# Substitutions in a minibinder against 2-hydroxy-3-oxopropionate reductase

The binder covers a mostly helical surface of bacterial 2-hydroxy-3-oxopropionate reductase, where leucine, valine and proline side chains lie among charged and polar groups. It is an 88-residue minibinder that meets this surface with its second, third and fourth helices.

Target sequence: MAANLAREGFAVQSYDLKGNGSCNSIREAARGAEILITMLPDGDAVRDAVLSALPHLTAGCVVVDMSSSDPVGTRALGVVLESNGISFVDAPVSGAVVGARDATLAIMAGGEKSAFEKVRPVLEALGKSIFHVGPLGAGHAVKALNNYLGAAGTLAGFEALLIAQAFELDPKPMLEAINASTGRNSTTERKIARDILTGAYASGFKLSLMTKDVAIAAALAKDLKLKTPFLSETLRMWREAKKTLAKDADHSEIYKYQENLAKPRSAGARKNPAPSRGAASRRPKKSRRRRRST

Starting binder sequence: MVDEKKFEEYLDEVLEMDLEELEKEYERRLKKYLETKKEEDQILLLIVSAVLLNKKRGSNKEELKKIGRKVMKKAIKFWEENYAKEEE

This is the structural model for those sequences.
């Protein structure tokens, strides 16, 4: 992000705990800033950093949080900032590392329209699609809901694939038909072929990060006192997968968790290869498929 | 009323602080708020932040007192809109 802003002619001061920034402290990075951008692991980190910087900000500064943060905590921080003459915009991003590098991010912004318009040139240097989606916190809410839809759709798409493989459907013509139909989603259009059928599991988005984004959506629903049982079940499954898979697992590796969950076997039952029936009647024709399945 | 009097007394206390004292008090209140996330701690943090920042910007004591009271009113309104809903 900093490189893209510098190329567009912005004067950039940056701070990073690992020393990759141009400054040695939050105070130094915040001094004289017209716009303070945060890109941090969560809303707690954002709150800590912004409140540490606050004594050094001048009136009229706009803080832009491009992290994935909780909407309610963002609004609470906004009370502090607005009371001190500092505007606050939440502007989470979608587009992964490639989108950040190529300045093609989708950016979902919340905040007052005047504050959004002030920071729009900066956002346009970082992203291709810029949406002002509502008041402060709306950007984080839309991002969390988008990732909930993606996470739930992944679970459903991978279950559909497990059923299809057990019924011995060819995944290619099946996905062509589904993707021409109303059941299509990002999982059926991209993830199954790219990551599951190839065995790559290389989307570049960690399982832990997807789980965190679903948890943000669940926390928002709880704060609103909404009963959302499918969101709760989605979160439960992603959390269980996180516990059972490697710490650094790609989020597409949830297929491995779902594959194991779907098996009707106990440890003793699987020691004997009971499905010799499938091998005997269809195995010669489909043995290459069984070996090539994910 | 008792809560408002407490906040008014705190405002009077921080109005007597110099910039170095205000920065230390801000750090103390920040740590407290981050630990508790309670309404009272947020209001106290907002009072000291308003005094500190506006004193750095050259506001005099009378301007600082006015600003501090405005901040208290905004904070109380925010928590009334959010706490009443959560307690239901």
């Amino acid at each position: 992000m900093a490189a893209n802003l510098a190329r567009e002619g912005f004067a950039v001061q940056s701070y990073d705990l690992k020393g990759n920034g141009s400054c040695n402290s939050i105070r130094e990075a915040a001094r004289g800033a017209e716009i303070l951008i945060t890109m941090l692991p969560d809303g707690d980190a954002v709150r800590d950093a912004v409140l540490s910087a606050l004594p050094h900000l001048t009136a009229g500064c706009v803080v832009v949080d491009m992290s994935s943060s909780d909407p309610v905590g963002t609004r609470a921080l906004g009370v502090v900032l607005e009371s001190n003459g500092i505007s606050f915009v939440d502007a989470p991003v979608s587009g992964a590392v490639v989108g950040a590098r190529d300045a093609t991010l989708a950016i979902m912004a919340g905040g007052e329209k005047s504050a959004f318009e002030k920071v729009r040139p900066v956002l346009e240097a970082l992203g291709k699609s810029i949406f002002h989606v509502g008041p402060l916190g709306a950007g984080h809410a839309v991002k969390a809901l988008n990732n909930y839809l993606g996470a739930a759709g992944t679970l459903a798409g991978f279950e559909a694939l497990l059923i299809a493989q057990a019924f011995e459907l060819d995944p290619k013509p099946m996905l062509e038909a589904i993707n021409a139909s109303t059941g299509r989603n990002s999982t059926t259009e991209r993830k199954i072929a790219r990551d599951i059928l190839t065995g790559a599991y290389a989307s570049g988005f960690k399982l832990s990060l997807m789980t965190k984004d679903v948890a943000i959506a669940a926390a928002l629903a709880k704060d609103l006192k909404l009963k959302t049982p499918f969101l709760s079940e989605t979160l439960r499954m992603w959390r269980e997968a996180k516990k059972t898979l490697a710490k650094d697992a790609d989020h597409s590796e949830i297929y491995k968790y779902q594959e194991n969950l779907a098996k009707p076997r106990s440890a003793g039952a699987r020691k004997n290869p009971a499905p010799s029936r499938g091998a005997a009647s269809r195995r010669p024709k489909k043995s290459r498929r069984r070996r090539r399945s994910t | 009323m008792v809560d408002e009097k407490k906040f008014e007394e705190y405002l009077d206390e921080v109005l007597e602080m110099d910039l170095e004292e205000l920065e230390k008090e801000y750090e103390r209140r920040l740590k407290k708020y981050l630990e508790t996330k309670k309404e009272e701690d947020q209001i106290l943090l907002l009072i000291v932040s308003a005094v500190l920042l506006n004193k750095k910007r050259g506001s005099n004591k009378e301007e600082l007192k006015k600003i501090g009271r405005k901040v208290m009113k905004k904070a109380i309104k925010f928590w009334e809109e959010n706490y009443a809903k959560e307690e239901e």

All structures and binding changes are computed rather than measured, and reflect how a structure prediction model rates each variant's interface. Each design is made from and compared with the best one so far, called the reference.

## Leucine 53 to arginine

Arginine at this helix 3 position is predicted to diminish binding sharply. Leu53 rests against the target's Leu54, Pro55 and Asn84, whereas the variant cannot be placed reliably. A charge is probably hard to accommodate in this largely nonpolar patch. The starting design remains the reference.

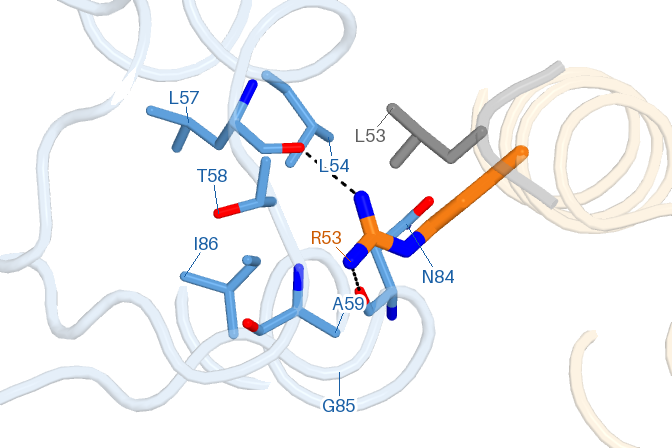
Leucine 53 to arginine near target Leu54, Leu57 and Asn84, with the old side chain gray, the new one orange and target residues blue. Dashes in these pictures mark polar contacts in a single prediction; only those that persist from model to model count as bonds in the text.

## Glutamine 42 to tyrosine

With tyrosine at position 42 in helix 3, the modelled interface improves greatly. Gln42 only grazes the target's Ala76 and Val80, while Tyr42 lies against Ala76 and hydrogen-bonds to its backbone. The binder's Lys74 also gains contact with target Val79. The ring plausibly fills space that glutamine leaves open while positioning a hydroxyl for bonding. This design becomes the reference.

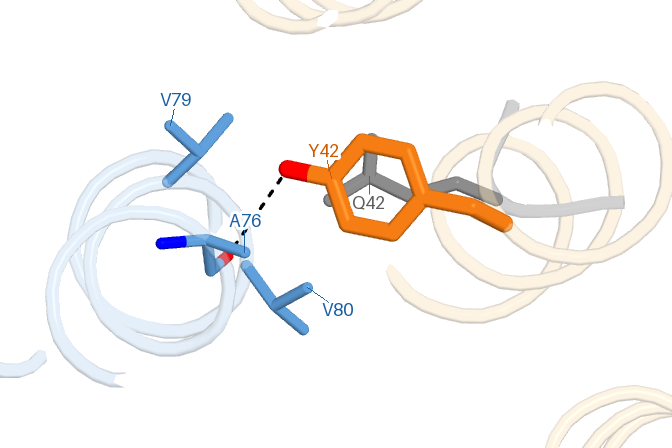
Glutamine 42 to tyrosine beside target Ala76, Val79 and Val80.

## Tyrosine 26 to histidine, leucine 34 to lysine and lysine 37 to arginine

Together, these substitutions in helix 2 and the following loop are predicted to boost binding. His26 keeps the hydrogen bond to the backbone of target Leu51 and adds contact with target Ser52. Lys34 still touches target Asp48. Lys37 sits near the target's like-charged Arg47, whereas Arg37 forms salt bridges with its Asp44 and Asp48.

Better charge pairing is a likely contributor, but the pose also shifts and no substitution is isolated. All three are carried forward.

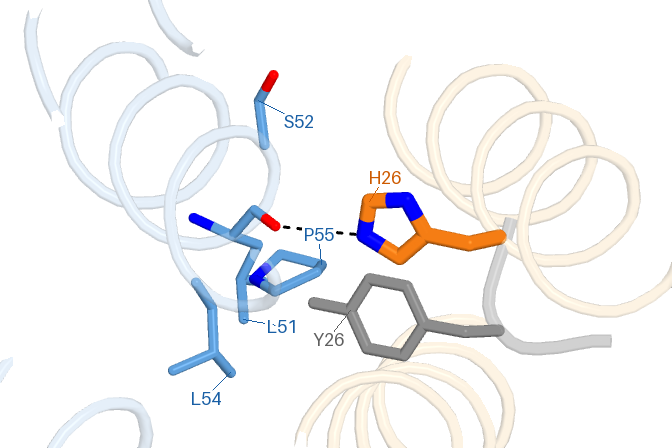
Tyrosine 26 to histidine with target Leu51, Ser52, Leu54 and Pro55.

## Tyrosine 42 to valine, arginine 57 to leucine and lysine 74 to isoleucine

The modelled interface deteriorates severely with these three aliphatic replacements, and no dependable pose emerges. In the reference, Tyr42 contacts the target's Arg47, Leu51 and Ala76 and bonds to its Leu77 backbone. Arg57, in helix 3, bonds to the backbone of target Leu57 and Asn84, while Lys74 in helix 4 is peripheral. Aliphatic side chains cannot supply these hydrogen bonds, which may explain the loss. The reference stands.

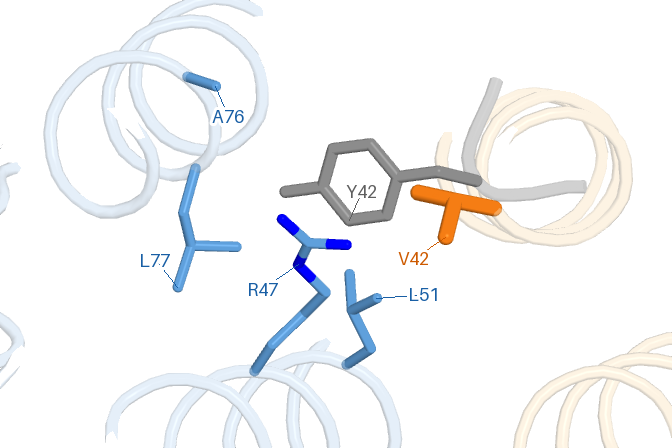
Tyrosine 42 to valine among target Arg47, Leu51, Ala76 and Leu77.

## Arginine 37 to lysine, leucine 46 to valine and leucine 64 to arginine

This combination is predicted to diminish binding and is not kept. Lys37 retains the salt bridge to target Asp48 but loses Asp44, perhaps because it lacks arginine's broad charged head. In helix 3, Val46 keeps target Val80 but no longer reaches Leu51. Position 64 in helix 4 makes no lasting target contact with either side chain.

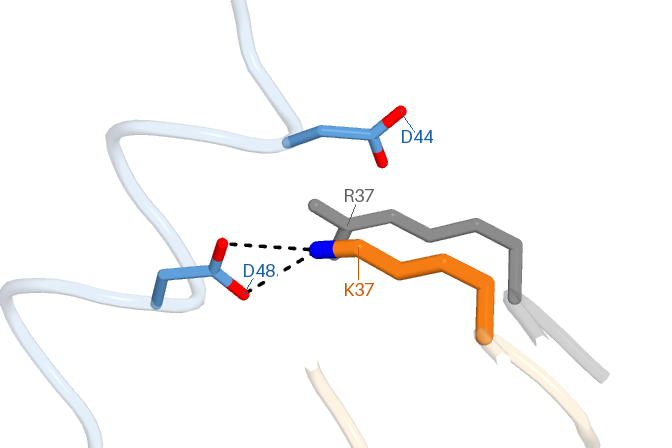
Arginine 37 to lysine opposite target Asp44 and Asp48.

## Lysine 34 to methionine, leucine 46 to isoleucine and alanine 50 to threonine

The modelled interface improves with these substitutions, giving a new reference. Met34 touches target Asp48 as lysine does, and Ile46 keeps target Val80 while giving up Leu51. In helix 3, Thr50 turns alanine's marginal contact with target Asn84 into a hydrogen bond. That bond is a plausible source of the gain, although its effect cannot be separated from the others.

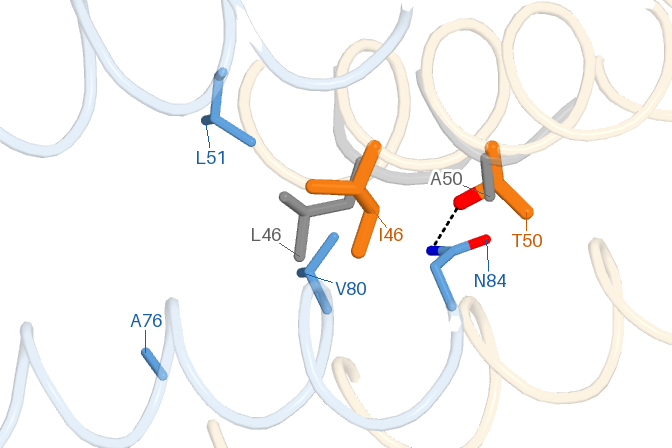
Leucine 46 to isoleucine and alanine 50 to threonine near target Leu51, Val80 and Asn84.

## Glutamate 23 to arginine, arginine 37 to methionine and glutamate 86 to methionine

Predicted binding falls steeply with these three changes of charge. Arg23, in helix 2, loses glutamate's salt bridge to target Arg27. Met37 still touches target Asp44 but cannot pair with either aspartate. A new contact between Met86 in helix 4 and target Asp223 appears too little to offset the lost charge pairs. The reference is unchanged.

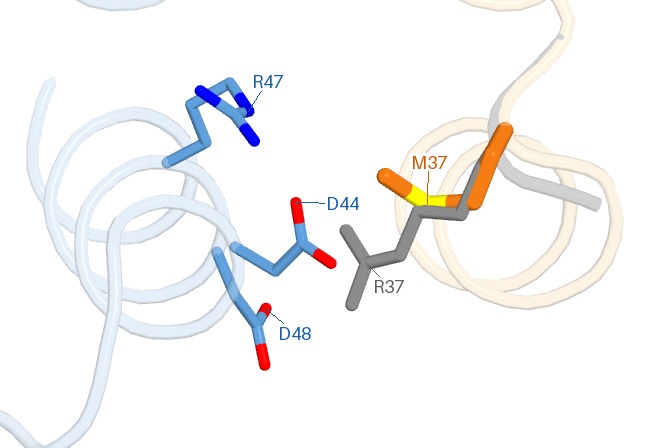
Arginine 37 to methionine beside target Asp44, Arg47 and Asp48.

## Leucine 45 to phenylalanine, asparagine 54 to aspartate and tyrosine 83 to arginine

These substitutions are predicted to diminish binding greatly, leaving the binder's placement uncertain. In helix 3 of the reference, Leu45 meets target Leu51 and Asn54 hydrogen-bonds to target Asn84. In helix 4, Tyr83 covers the target's Val72 and bonds to its Gly73 backbone. Added bulk or either new charge could be responsible, and none is kept.

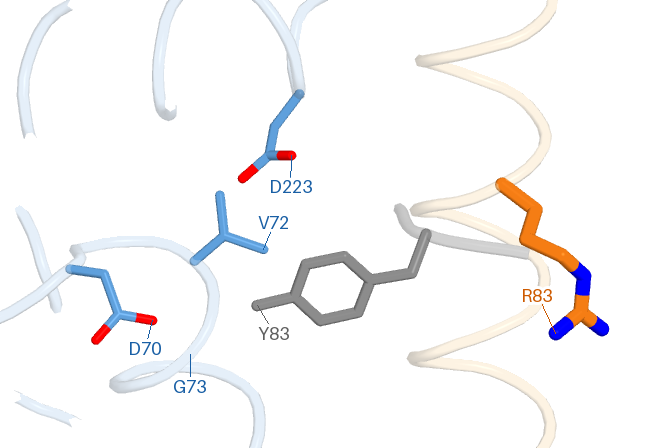
Tyrosine 83 to arginine, overlaid on the reference pose, with target Asp70, Val72, Gly73 and Asp223.

## Histidine 26 to lysine, leucine 53 to phenylalanine and lysine 56 to phenylalanine

Here the modelled interface deteriorates drastically, and the design is set aside with no convincing bound arrangement. The substitutions remove the side chains that hydrogen-bond to the target's Leu51 backbone (His26) and to its His56 (Lys56, in helix 3). Phenylalanine may also be too large for the site that Leu53 occupies, though that is not tested alone.

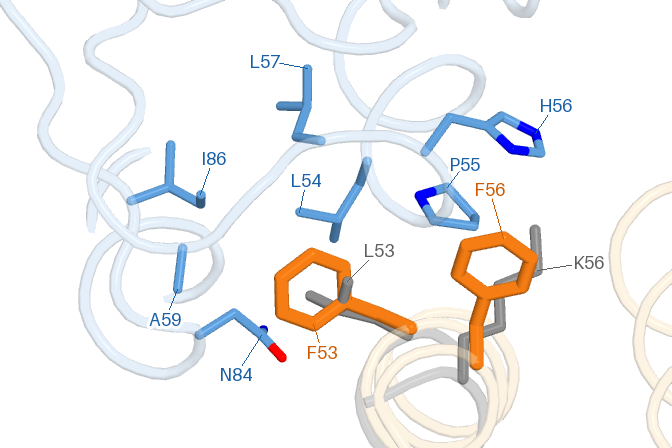
Leucine 53 to phenylalanine and lysine 56 to phenylalanine around target Leu54, Pro55, His56 and Asn84.

## Glutamate 86 to glutamine

Glutamine near the binder's C-terminus leaves predicted binding essentially unchanged. Glu86 only brushes target Lys225, while Gln86 hydrogen-bonds to target Asp223. A bond at the rim may add little because water competes for the same groups. The reference keeps glutamate.

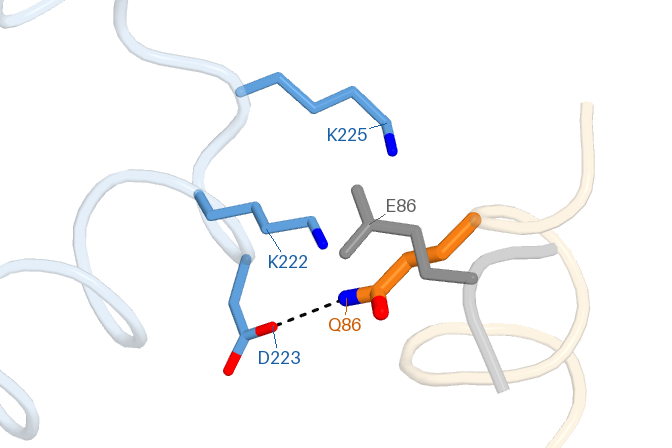
Glutamate 86 to glutamine near target Lys222, Asp223 and Lys225.

## Histidine 26 to phenylalanine

Phenylalanine at position 26 is predicted to diminish binding. Its ring still lies against the target's Ser52 and Pro55 but cannot bond to the Leu51 backbone, as both histidine and tyrosine do. The binder's Arg37 also loses its bridge to target Asp44. The position seems to need a hydrogen-bond donor on its ring, and histidine stays.

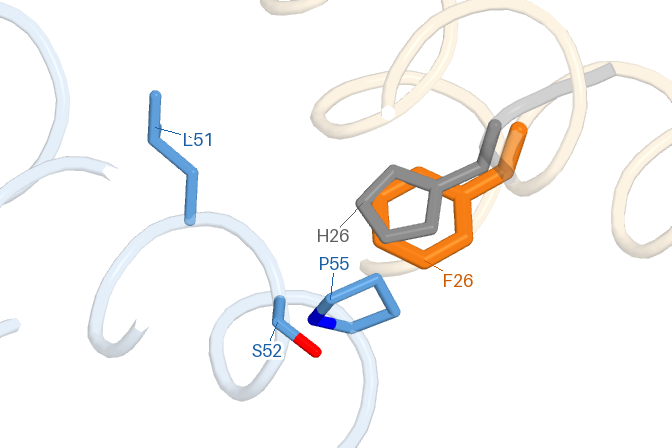
Histidine 26 to phenylalanine against target Leu51, Ser52 and Pro55.

## Leucine 30 to phenylalanine, phenylalanine 78 to alanine and glutamate 86 to phenylalanine

The modelled interface deteriorates with this set, so the reference holds. In helix 4, Phe78 spans the target's Val72, Arg75, Ala76 and Val79, whereas alanine reaches only Ala76 and Val79. Phe30 in helix 2 adds contact with target Asp48, and Phe86 hardly meets the target. The binder's Arg37 and Tyr42 also lose their bonds to target Asp44 and Ala76, respectively. These losses probably outweigh new contacts made by the binder's Tyr33 and Ser49.

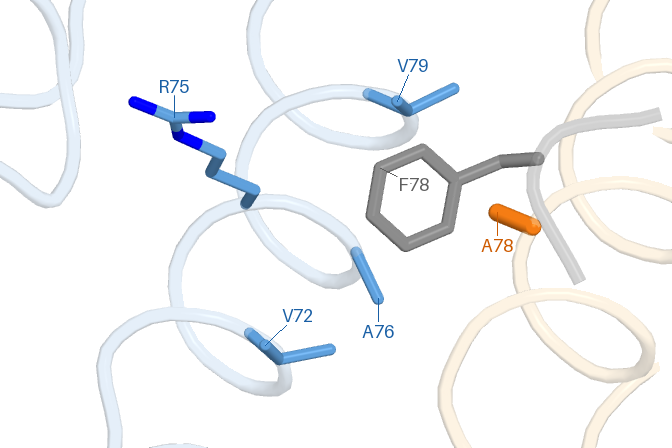
Phenylalanine 78 to alanine over target Val72, Arg75, Ala76 and Val79.

## Leucine 30 to arginine

Arginine alone at position 30 is predicted to diminish binding substantially. It keeps leucine's contact with target Ser52 and gains a salt bridge to target Asp48, but the binder's Arg37 loses its own bridge to that aspartate. The two arginines may compete for one partner, so the new pair comes at the expense of an existing one. Leucine is retained.

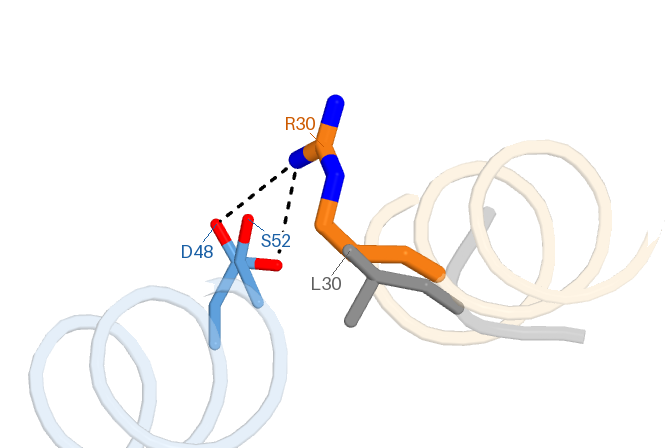
Leucine 30 to arginine next to target Asp48 and Ser52.

## Tyrosine 33 to leucine, arginine 57 to glutamine and tyrosine 83 to phenylalanine

With these substitutions the modelled interface deteriorates sharply, and none is adopted. Gln57 loses arginine's hydrogen bond to the backbone of target Asn84. Phe83 still covers target Val72 but lacks the hydroxyl that bonds to Gly73. Position 33 in helix 2 is marginal either way. The lost backbone bonds are a likely cause, along with broken links from the binder's Arg37 and Tyr42 to target Asp44 and Ala76.

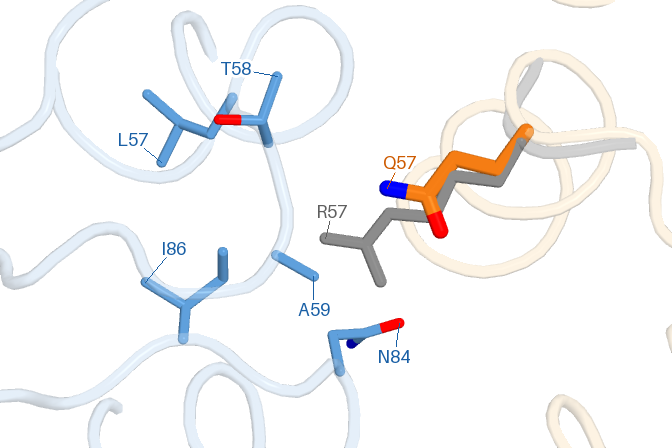
Arginine 57 to glutamine near target Leu57, Thr58, Ala59 and Asn84.

## The final design and what the target favors

The best design carries tyrosine 26 to histidine, leucine 34 to methionine, lysine 37 to arginine, glutamine 42 to tyrosine, leucine 46 to isoleucine and alanine 50 to threonine. Its interface is modelled with confidence, and it is predicted to bind far better than the starting design.

Final binder sequence: MVDEKKFEEYLDEVLEMDLEELEKEHERRLKKYMETRKEEDYILLIIVSTVLLNKKRGSNKEELKKIGRKVMKKAIKFWEENYAKEEE

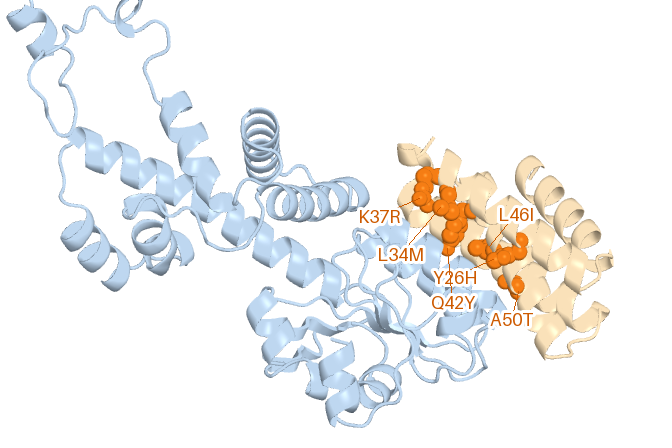
The final complex, with the target pale blue, the binder pale orange and side chains that differ from the start as orange spheres.

The predictions favor a nonpolar center, with binder Leu45, Ile46 and Leu53 covering the target's Leu51, Val80, Leu54 and Pro55, and a large ring at binder position 78. Around it, they favor binder side chains that hydrogen-bond to the target's backbone: tyrosine at 42, histidine at 26, arginine at 57 and tyrosine at 83. Single substitutions support the first two, while the others rest on combined changes. Combined changes likewise suggest arginine at 37 for the target's Asp44 and Asp48, glutamate at 23 for its Arg27, and threonine at 50 for its Asn84.

The predictions disfavor arginine at binder positions 53 and 30, and replacing backbone-bonding side chains with purely nonpolar ones. An extra hydrogen bond from position 86 at the rim is expected to add little.